# A helical minibinder for V-type ATP synthase subunit D

The target was V-type ATP synthase subunit D from Propionibacteriales, possibly a single domain of it: MQSLVATRSELLDRRRRAAFVAQGRDLLKDKRTALVREFRHHQTELLDGLERLRTLAVQARQHLDEATAVRGPETLASGALAAATGIGAELRSRTVAGVHVFDLRHDPVRRNAGTRGWAPALASAHLDTVALAYEEQLEWLLDLCAVELSVRRLATEIARTTTQVNALDNIVLPQLHDEARRIALTLDEREREEHARLRRARTRRASRDATSDRLDRSRSAA

The starting binder, 64 residues long, was: MSKKLIKKVSRLMKKIQKKYLKALSRIYKNSGGDVDEVIDILRDMLDDVGPDIDEMIDALRKLL

Predicted structure:
Amino acid sequence: MQSLVATRSELLDRRRRAAFVAQGRDLLKDKRTALVREFRHHQTELLDGLERLRTLAVQARQHLDEATAVRGPETLASGALAAATGIGAELRSRTVAGVHVFDLRHDPVRRNAGTRGWAPALASAHLDTVALAYEEQLEWLLDLCAVELSVRRLATEIARTTTQVNALDNIVLPQLHDEARRIALTLDEREREEHARLRRARTRRASRDATSDRLDRSRSAA
Amino acid sequence: MSKKLIKKVSRLMKKIQKKYLKALSRIYKNSGGDVDEVIDILRDMLDDVGPDIDEMIDALRKLL
């Protein structure tokens, strides 16, 4: 507990600091509101994307089952599924309340039948459908990685901002208000003591002046 | 905001990504190989990743 100097200057200082801190706390609350709004948007986007990825995975599994049931063994090597290694990608960013959020831009993962590397004589609609489904899942996964990064960064900044708000509300502002209160009480007590002292000195001076007037009248009578 | 849930979402996203890329790598290494082996690799990956996707969805719903 720090020693307090009880002056009007120190009282005003505590009050000015409390007002400044409260303004900063309010700005942090505004920042948090914006971050939460953006977090909800990206959270919804990620949830929707994961639901779609799940649906695509179920559909791809069905296509594989159908391909197995209809087809005998095939000798075709699948170079088309390796096309993901040739995808160009660009990470784009923007700032929300001091937090970088990212979108991933990339070349289309999906390829038509002529570019998949399947031998034409061995190509089939089932294998093309499987390759397309897998490529679509990869495209969605790449997009979701960027969205997940944004979700993580926003969540971290929301937590950090919340800690800052709580520290100001629960520690800093109460301490400044308590210090101001104690300084004000000390100053009020000093003011009451000073008024009492001045009243006593005025009463004593009036008595002295009355005595002097009697003595002065006595001397001039003479 | 749960720090454990955020870490879990990030870990699951990396795990899902790794499973997709691992399947692609296996198919590429088998470039002169059997189509049935390619189909088996994809089937195994799709079966393996489904629970991870479901777990990630569940974790995301708990965040807010």
């Amino acid at each position: 507990m720090q020693s307090l100097v009880a002056t009007r200057s120190e009282l005003l200082d505590r009050r000015r600091r409390a007002a400044f801190v409260a303004q900063g706390r309010d700005l942090l609350k505004d920042k948090r509101t914006a971050l939460v709004r953006e977090f909800r948007h990206h959270q919804t986007e990620l949830l929707d994307g994961l639901e779609r990825l799940r649906t695509l995975a179920v559909q791809a599994r069905q296509h594989l089952d159908e391909a197995t049931a209809v087809r005998g063994p095939e000798t075709l090597a699948s170079g088309a599924l390796a096309a993901a290694t040739g995808i160009g990608a660009e990470l784009r960013s923007r700032t929300v309340a001091g937090v970088h959020v990212f979108d991933l831009r990339h070349d289309p993962v999906r390829r038509n039948a002529g570019t998949r590397g399947w031998a034409p004589a061995l190509a089939s609609a089932h294998l093309d459908t499987v390759a397309l489904a897998y490529e679509e899942q990869l495209e969605w996964l790449l997009d979701l990685c960027a969205v997940e990064l944004s979700v993580r960064r926003l969540a971290t900044e929301i937590a950090r901002t919340t800690t800052q708000v709580n520290a100001l509300d629960n520690i800093v502002l109460p301490q400044l208000h308590d210090e101001a209160r104690r300084i004000a009480l000390t100053l009020d007590e000093r003011e009451r003591e000073e008024h009492a002292r001045l009243r006593r000195a005025r009463t004593r001076r009036a008595s002295r002046d009355a005595t002097s007037d009697r003595l002065d009248r006595s001397r001039s009578a003479a | 905001m749960s720090k454990k849930l955020i870490k879990k979402v990030s870990r699951l996203m990396k795990k899902i990504q790794k499973k997709y890329l691992k399947a692609l790598s296996r198919i590429y290494k088998n470039s002169g190989g059997d189509v049935d082996e390619v189909i088996d690799i994809l089937r195994d990956m799709l079966d393996d990743v489904g629970p991870d996707i479901d777990e990630m969805i569940d974790a995301l719903r708990k965040l807010l």

The site lay mainly along the target's helices, where hydrophobic side chains such as F39, L46, L47, L50, L64 and Y134 were bordered by charged ones, including E51, R54, R61 and E148. The binder laid two helices across it. The first ran from target A155 past Y134 to the loop around L81, and the second returned past target L64 toward Q43.

All structures and binding effects were computed, not measured. Each trial made one or more swaps in the incumbent, the best binder so far, and was compared with it.

## Trial 1: L to E at position 42, I to P at 53, I to A at 57, L to K at 64

Binder L42 rested on target L64 and Y134, binder I53 on target L53 and R54, and binder I57 on target L50 and E51. The binder's terminal L64 lay against target R40 and Q43.

The modelled interface deteriorated sharply, leaving no reliable pose. A charge in a hydrophobic patch, a proline within a helix and a shortened side chain were all plausible causes, but could not be separated.

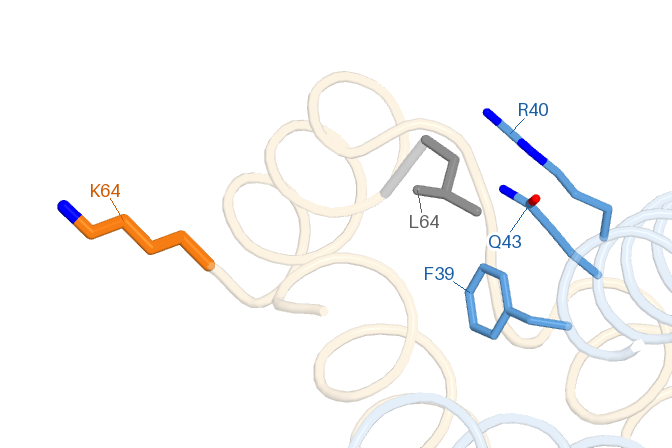
L to K at position 64 near target F39, R40 and Q43, overlaid on the earlier pose, with the old side chain gray, the new one orange and target residues blue. The close-ups each come from a single predicted structure, whose polar contacts are dashed; the text follows the consensus of the predictions, so the two can differ.

## Trial 2: L to Y at position 63

Binder L63, near the chain's end, only grazed target F39 and Q43.

This single swap brought a large deterioration in the modelled interface, and the binder could not be placed with confidence. The sparse original contacts did not explain this, although the ring may have been too bulky.

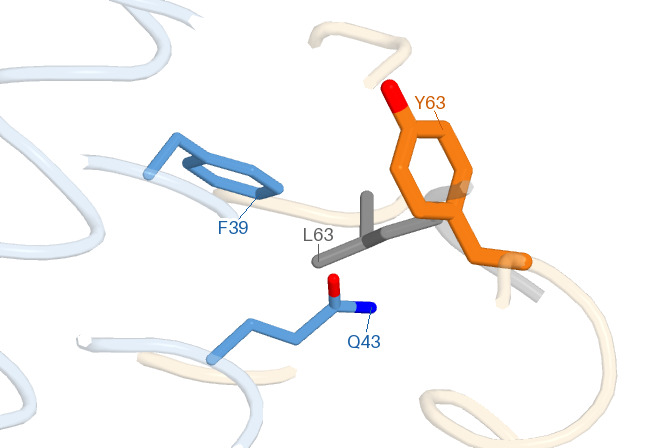
L to Y at position 63 beside target F39 and Q43, overlaid on the earlier pose.

## Trial 3: A to K at position 23, L to I at 24

Both residues, in the binder's first helix, brushed target Y134, and L24 also came near target A84 and T85.

The modelled interface deteriorated severely, with no dependable pose. A charge beside the aromatic ring or branching close to the backbone may have disturbed the fit, but neither was tested alone.

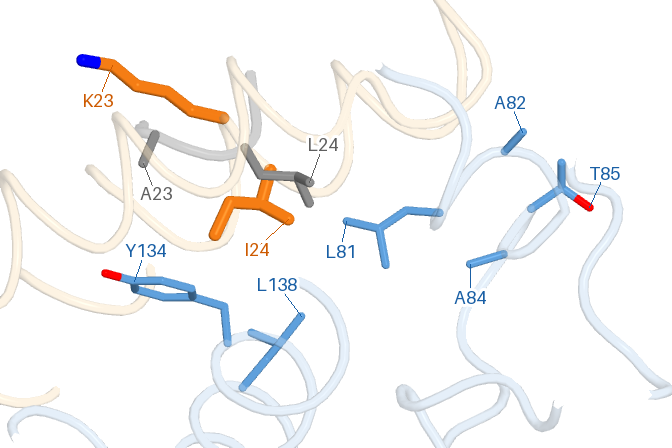
A to K at position 23 and L to I at 24, near target A84, T85 and Y134.

## Trial 4: I to E at position 6, L to Y at 60

Binder I6 sat against target A155. Binder L60, late in the second helix, packed against target L46 and L47 and had a backbone hydrogen bond to target Q43.

Together the swaps made the modelled interface deteriorate. Binder Y60 reached target V151, but the hydrogen bond disappeared. Binder E6 scarcely met target A155, and binder M1 left target F39. Losses at either position could have been responsible.

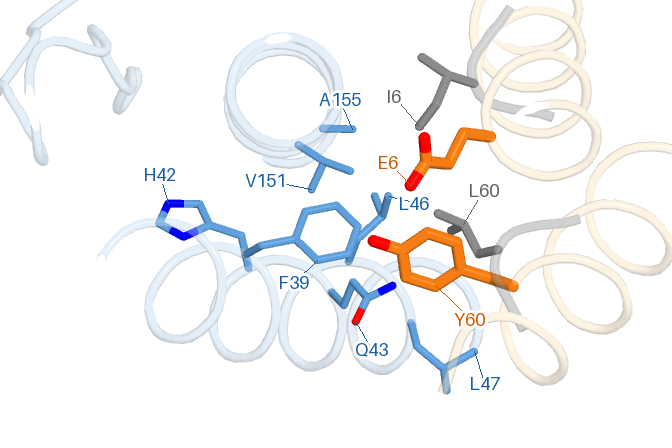
I to E at position 6 and L to Y at 60, with target F39, Q43, L46, L47, V151 and A155.

## Trial 5: L to F at position 21, L to I at 63

Binder L21, in the first helix, had no lasting partner, while binder L63 only skimmed target F39 and Q43.

The modelled interface improved, and this variant became the incumbent. Binder F21 settled against target L138 and L141, while binder I63 packed against target F39 and made a backbone hydrogen bond to Q43. Binder K14 also ceased to crowd the like-charged target R152. Better hydrophobic coverage probably helped, although the credit belonged to the pair.

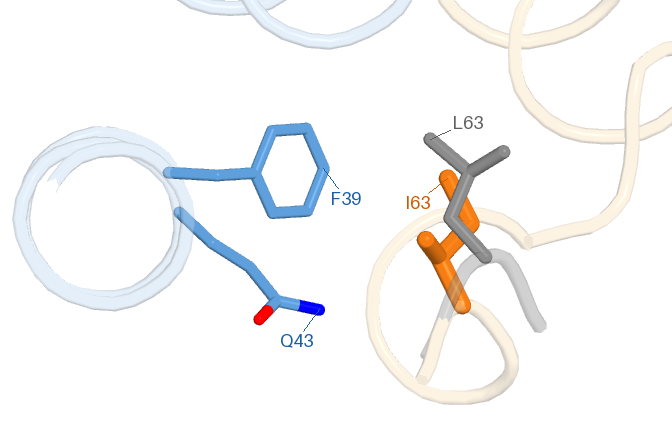
L to I at position 63, beside target F39 and Q43.

## Trial 6: L to R at position 60

Binder L60 nestled among target Q43, L46 and L47, keeping its backbone hydrogen bond to Q43.

With arginine there, the modelled interface deteriorated greatly and no convincing pose emerged. Burying a long, charged side chain against leucines was probably too costly.

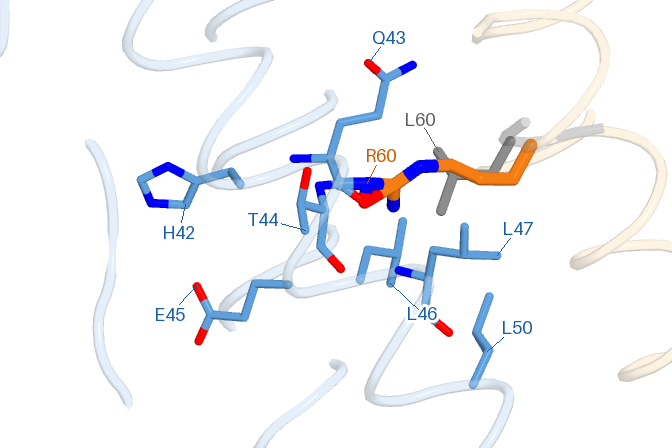
L to R at position 60, with target Q43, L46, L47 and L50.

## Trial 7: L to Y at position 60

This swap, now made alone, replaced the same leucine against target Q43, L46 and L47.

A steep deterioration of the modelled interface followed. Binder Y60 added target V151 to those contacts but lost the hydrogen bond. Elsewhere, binder D36 gained a salt bridge to target R71, while binder M56 left target L46 and binder I6 left target F39. The ring apparently reached farther at its neighbours' expense.

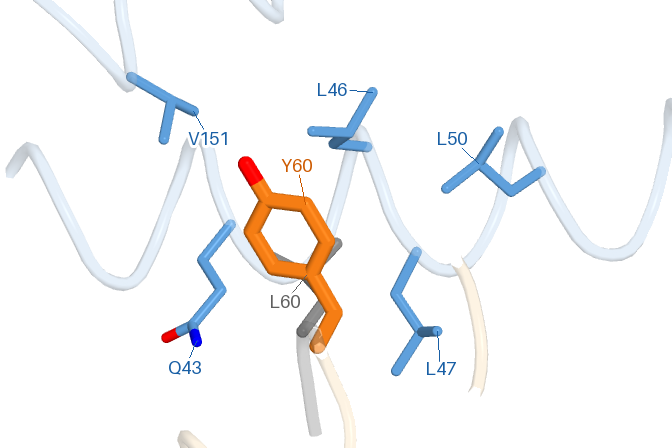
L to Y at position 60, among target Q43, L46, L47 and V151.

## Trial 8: K to Q at position 3, I to K at 6, Y to R at 20, L to D at 60

Binder K3 hardly met target A159, I6 lay on target F39 and A155, and L60 occupied its site by target L46 and L47. Binder Y20 packed against target Y134, Q137, L138 and L141, hydrogen bonding to Q137 and, through the backbone, to Y134.

The modelled interface deteriorated drastically, and no pose could be trusted. Putting charges into several hydrophobic contacts was the likely cause, with no single swap identifiable as the culprit.

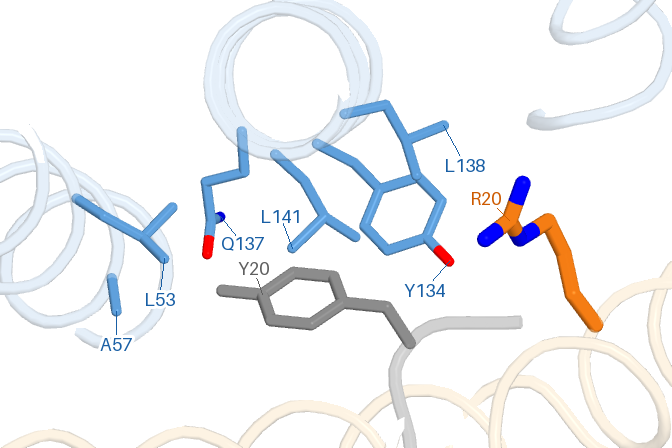
Y to R at position 20 near target Y134, Q137, L138 and L141, overlaid on the earlier pose.

## Trial 9: Y to L at position 20, L to M at 24, V to L at 38, R to L at 61

Binder Y20 both packed and hydrogen bonded around target Y134 and Q137. Binder L24 and V38 touched target loop residues L81 and L76, respectively. Binder R61 lay along target L47 and formed a salt bridge with target E51.

No credible pose survived, and the modelled interface deteriorated heavily. Leucine could supply neither tyrosine's hydroxyl nor arginine's charge, which may have mattered, as may the altered shapes against the loop.

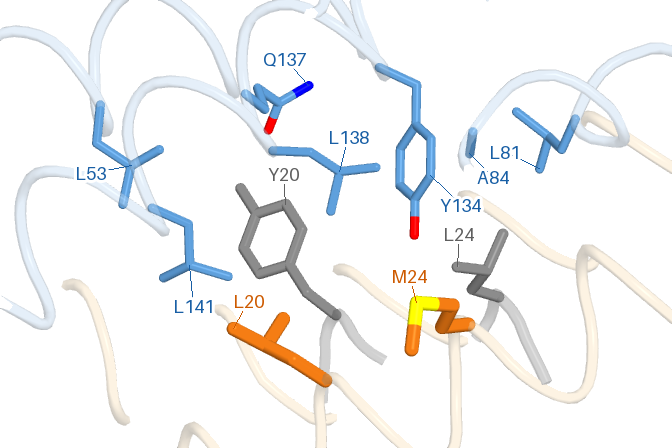
Y to L at position 20 and L to M at 24 near target L81, Y134, Q137 and L141, overlaid on the earlier pose.

## Trial 10: A to L at position 23

The small binder A23 sat at the edge of contact with target Y134.

The modelled interface was essentially unchanged, and the swap was not retained. Binder L23 did pack against target Y134, and binder D36 gained a salt bridge to target R71. The position evidently had room for leucine, but the added contacts brought no clear benefit.

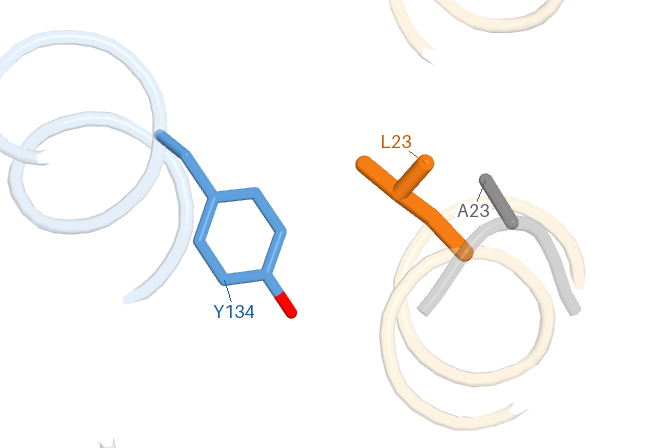
A to L at position 23, beside target Y134.

## Trial 11: K to L at position 3

Near the start of the first helix, binder K3 made only glancing contact with target A159.

Leucine improved the modelled interface and was carried into the new incumbent. Binder L3 packed against target A159, whose methyl group presumably suited a compact hydrocarbon partner better than a flexible, charged one.

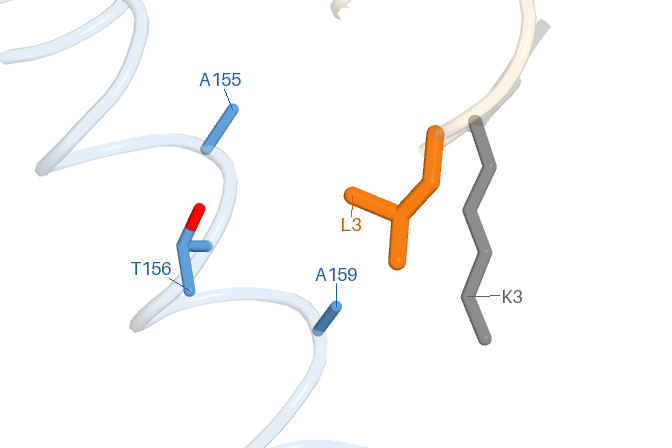
K to L at position 3, with target A155, T156 and A159.

## Trial 12: M to A at position 13, R to S at 43, L to I at 46, L to I at 64

Binder M13 covered target L144, C145 and E148. Binder R43 hydrogen bonded to target T68 and lay against target R61 despite their like charges. Binder L46 spanned target A57, A60 and R61, and binder L64 touched target F39.

Here the modelled interface deteriorated by a wide margin. Binder A13 kept only target E148, I46 kept only target A57, and I64 had no stable partner. Binder S43 hydrogen bonded to target R61, but binder D47 stopped packing against that arginine. The combined loss of packing probably outweighed any relief from repulsion.

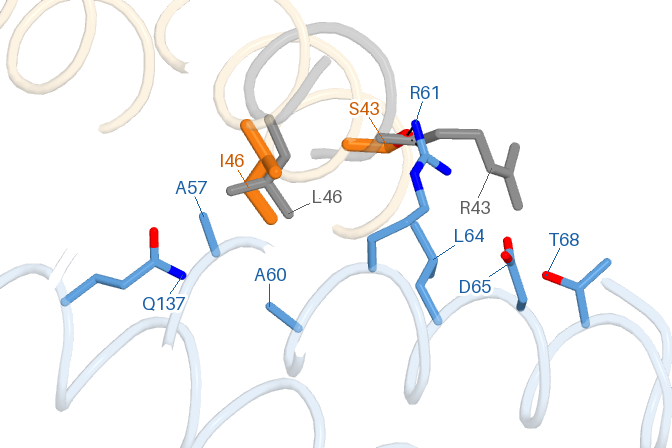
R to S at position 43 and L to I at 46, with target A57, A60, R61 and T68.

## Trial 13: L to V at position 42

From the second helix, binder L42 bridged target L64 and Y134.

The swap caused the modelled interface to deteriorate. Binder V42 still met target L64 but no longer reached Y134, suggesting that this position needed length as well as hydrophobicity.

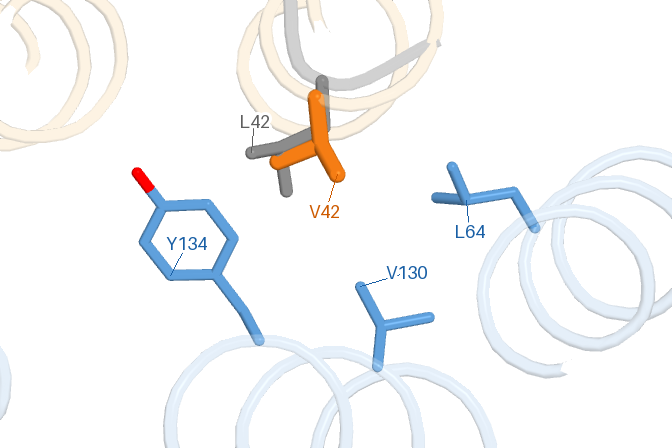
L to V at position 42, near target L64 and Y134.

## Trial 14: L to A at position 46

About a helical turn farther on, binder L46 lay over target A57, A60 and R61.

Once it was trimmed, the modelled interface deteriorated. Binder A46 lost those contacts and merely brushed target Y134, while binder D47 no longer packed against target R61. The target's small alanines probably left a hollow that leucine had filled.

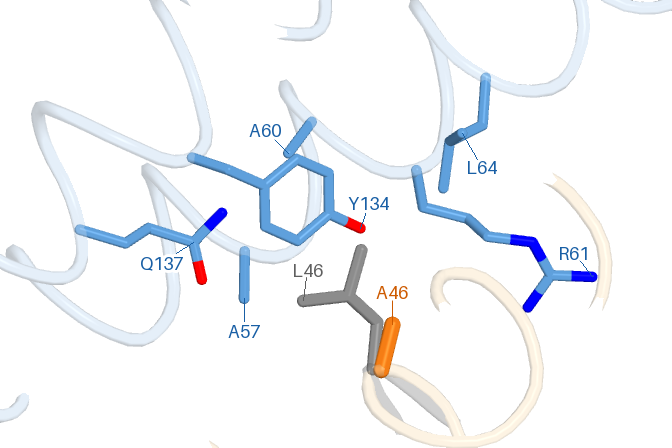
L to A at position 46, with target A57, A60, R61 and Y134.

## Trial 15: I to D at position 39

Binder I39, early in the second helix, leaned on target L64.

The modelled interface deteriorated dramatically, and the pose shifted. Binder D39 touched target L64, formed a salt bridge with target R61 and hydrogen bonded to target Y134. The first helix gained contacts with target V36, I158 and T162, but binder M1 left target A155, I6 left target R152, and S10 lost its hydrogen bond to target E148. The carboxylate seemed to find polar partners only by displacing the binder.

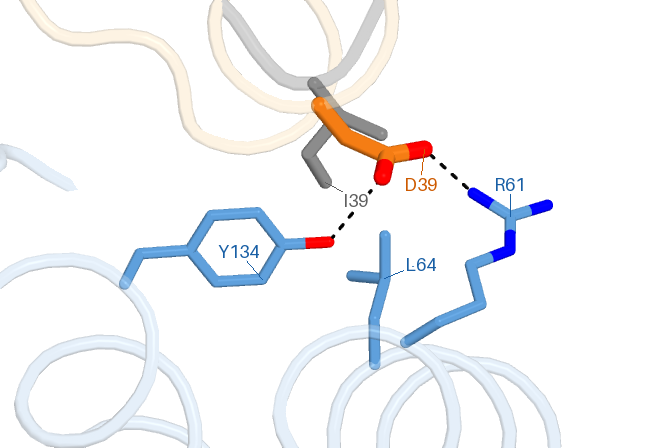
I to D at position 39 near target R61, L64 and Y134, with the old binder overlaid on the new pose.

## Trial 16: F to K at position 21, L to F at 60

In this incumbent, binder F21 only lightly touched target L141. Binder L60 retained its packing and backbone hydrogen bond around target Q43, L46 and L47.

The pair produced a major deterioration in the modelled interface. Binder K21 found no consistent partner. Binder F60 reached target V151 but lost the hydrogen bond, and binder M56 left target L46. Binder I57 gained target R54, while D47 lost its packing on target R61. The resemblance to tyrosine at position 60 suggested a problem with ring bulk, though lysine may have contributed.

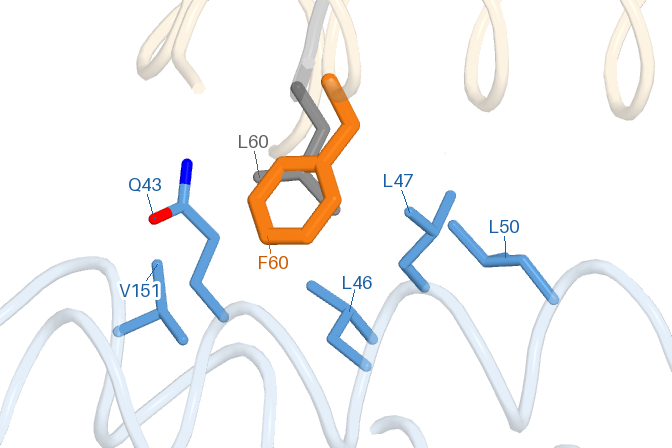
L to F at position 60, among target Q43, L46, L47 and V151.

## Trial 17: L to G at position 24, I to V at 27, I to Y at 39, L to R at 64

Binder L24 touched target Y134, binder I27 target L81, binder I39 target L64, and the binder's terminal L64 target F39.

The modelled interface improved, and all four swaps entered the incumbent. Binder Y39 packed against target L64, A67, R71, L127 and V130 and hydrogen bonded to the backbone of L127. Binder G24 and R64 made backbone hydrogen bonds to target Y134 and R40, respectively, while V27 kept target L81. Binder D36 now lay against target R71, and I63 regained its hydrogen bond to target Q43. Tyrosine, with a ring to fill the hydrophobic recess and a hydroxyl to bond at its edge, offered an attractive explanation, but was not tested alone.

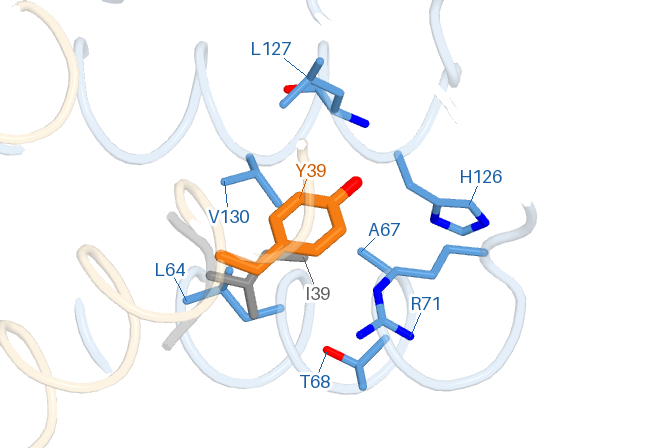
I to Y at position 39, with target L64, A67, R71, L127 and V130.

## Trial 18: L to I at position 3, S to E at 10, V to S at 27, D to N at 54

Binder L3 and V27 packed against target A159 and L81, respectively. Binder S10 hydrogen bonded to target E148, and D54 formed a salt bridge with target R54.

The modelled interface held roughly steady, so the incumbent stayed. Binder I3 and S27 preserved their contacts, E10 switched to a salt bridge with target R152, and N54 hydrogen bonded to target R54. Either each swap was tolerated, or gains and losses cancelled.

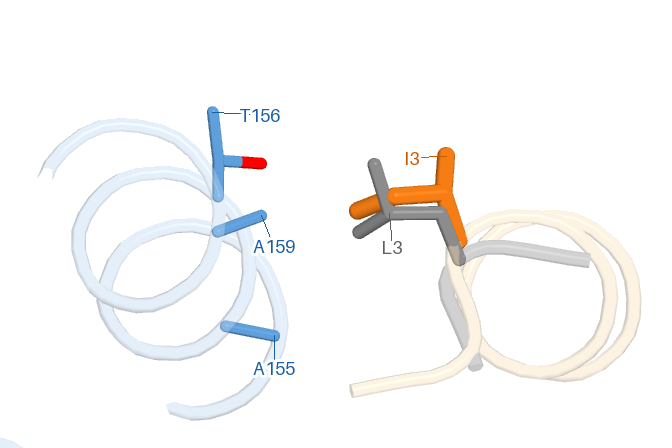
L to I at position 3, with target A155, T156 and A159.

## The resulting binder

The best design came from trial 17 and also carried the swaps of trials 5 and 11: MSLKLIKKVSRLMKKIQKKYFKAGSRVYKNSGGDVDEVYDILRDMLDDVGPDIDEMIDALRKIR

Its modelled interface was confidently predicted and greatly improved over the starting one.

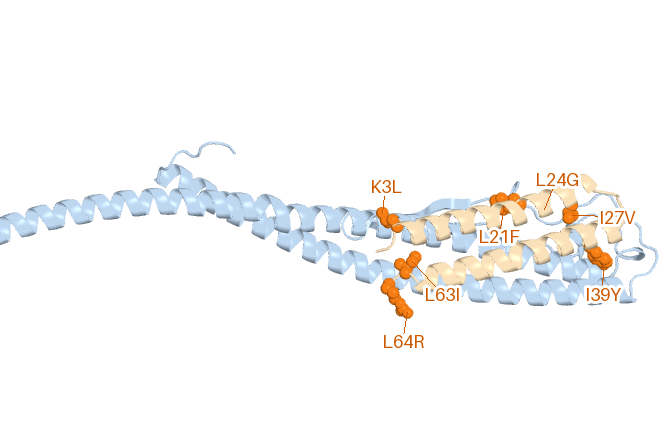
The whole final complex, with the target pale blue, the binder pale orange and side chains that differ from the start as orange spheres.

## What the target asked of a binder

The predictions favored well-fitted hydrophobic side chains along the binder's second helix: leucine at 42 to span target L64 and Y134, at 46 to cover target A57 and A60, and at 60 against target L46 and L47. On the first helix, they favored leucine over lysine at 3, facing target A159. Binder I6, M13 and Y20 were extensively engaged in the best design, and every variant replacing them fared worse, though always with other swaps present.

Binder F21 and I63 were favored as a pair, and G24, V27, Y39 and R64 as a group. Around this packing, binder D36, D47, D54 and R61 complemented target R71, R61, R54 and E51, respectively.

The predictions argued against shortening binder positions 42 or 46, placing aspartate at 39, putting a charge or an aromatic ring at 60, and using tyrosine at 63. Extra contacts were no guarantee of improvement, especially when the binder's existing packing was lost to make them.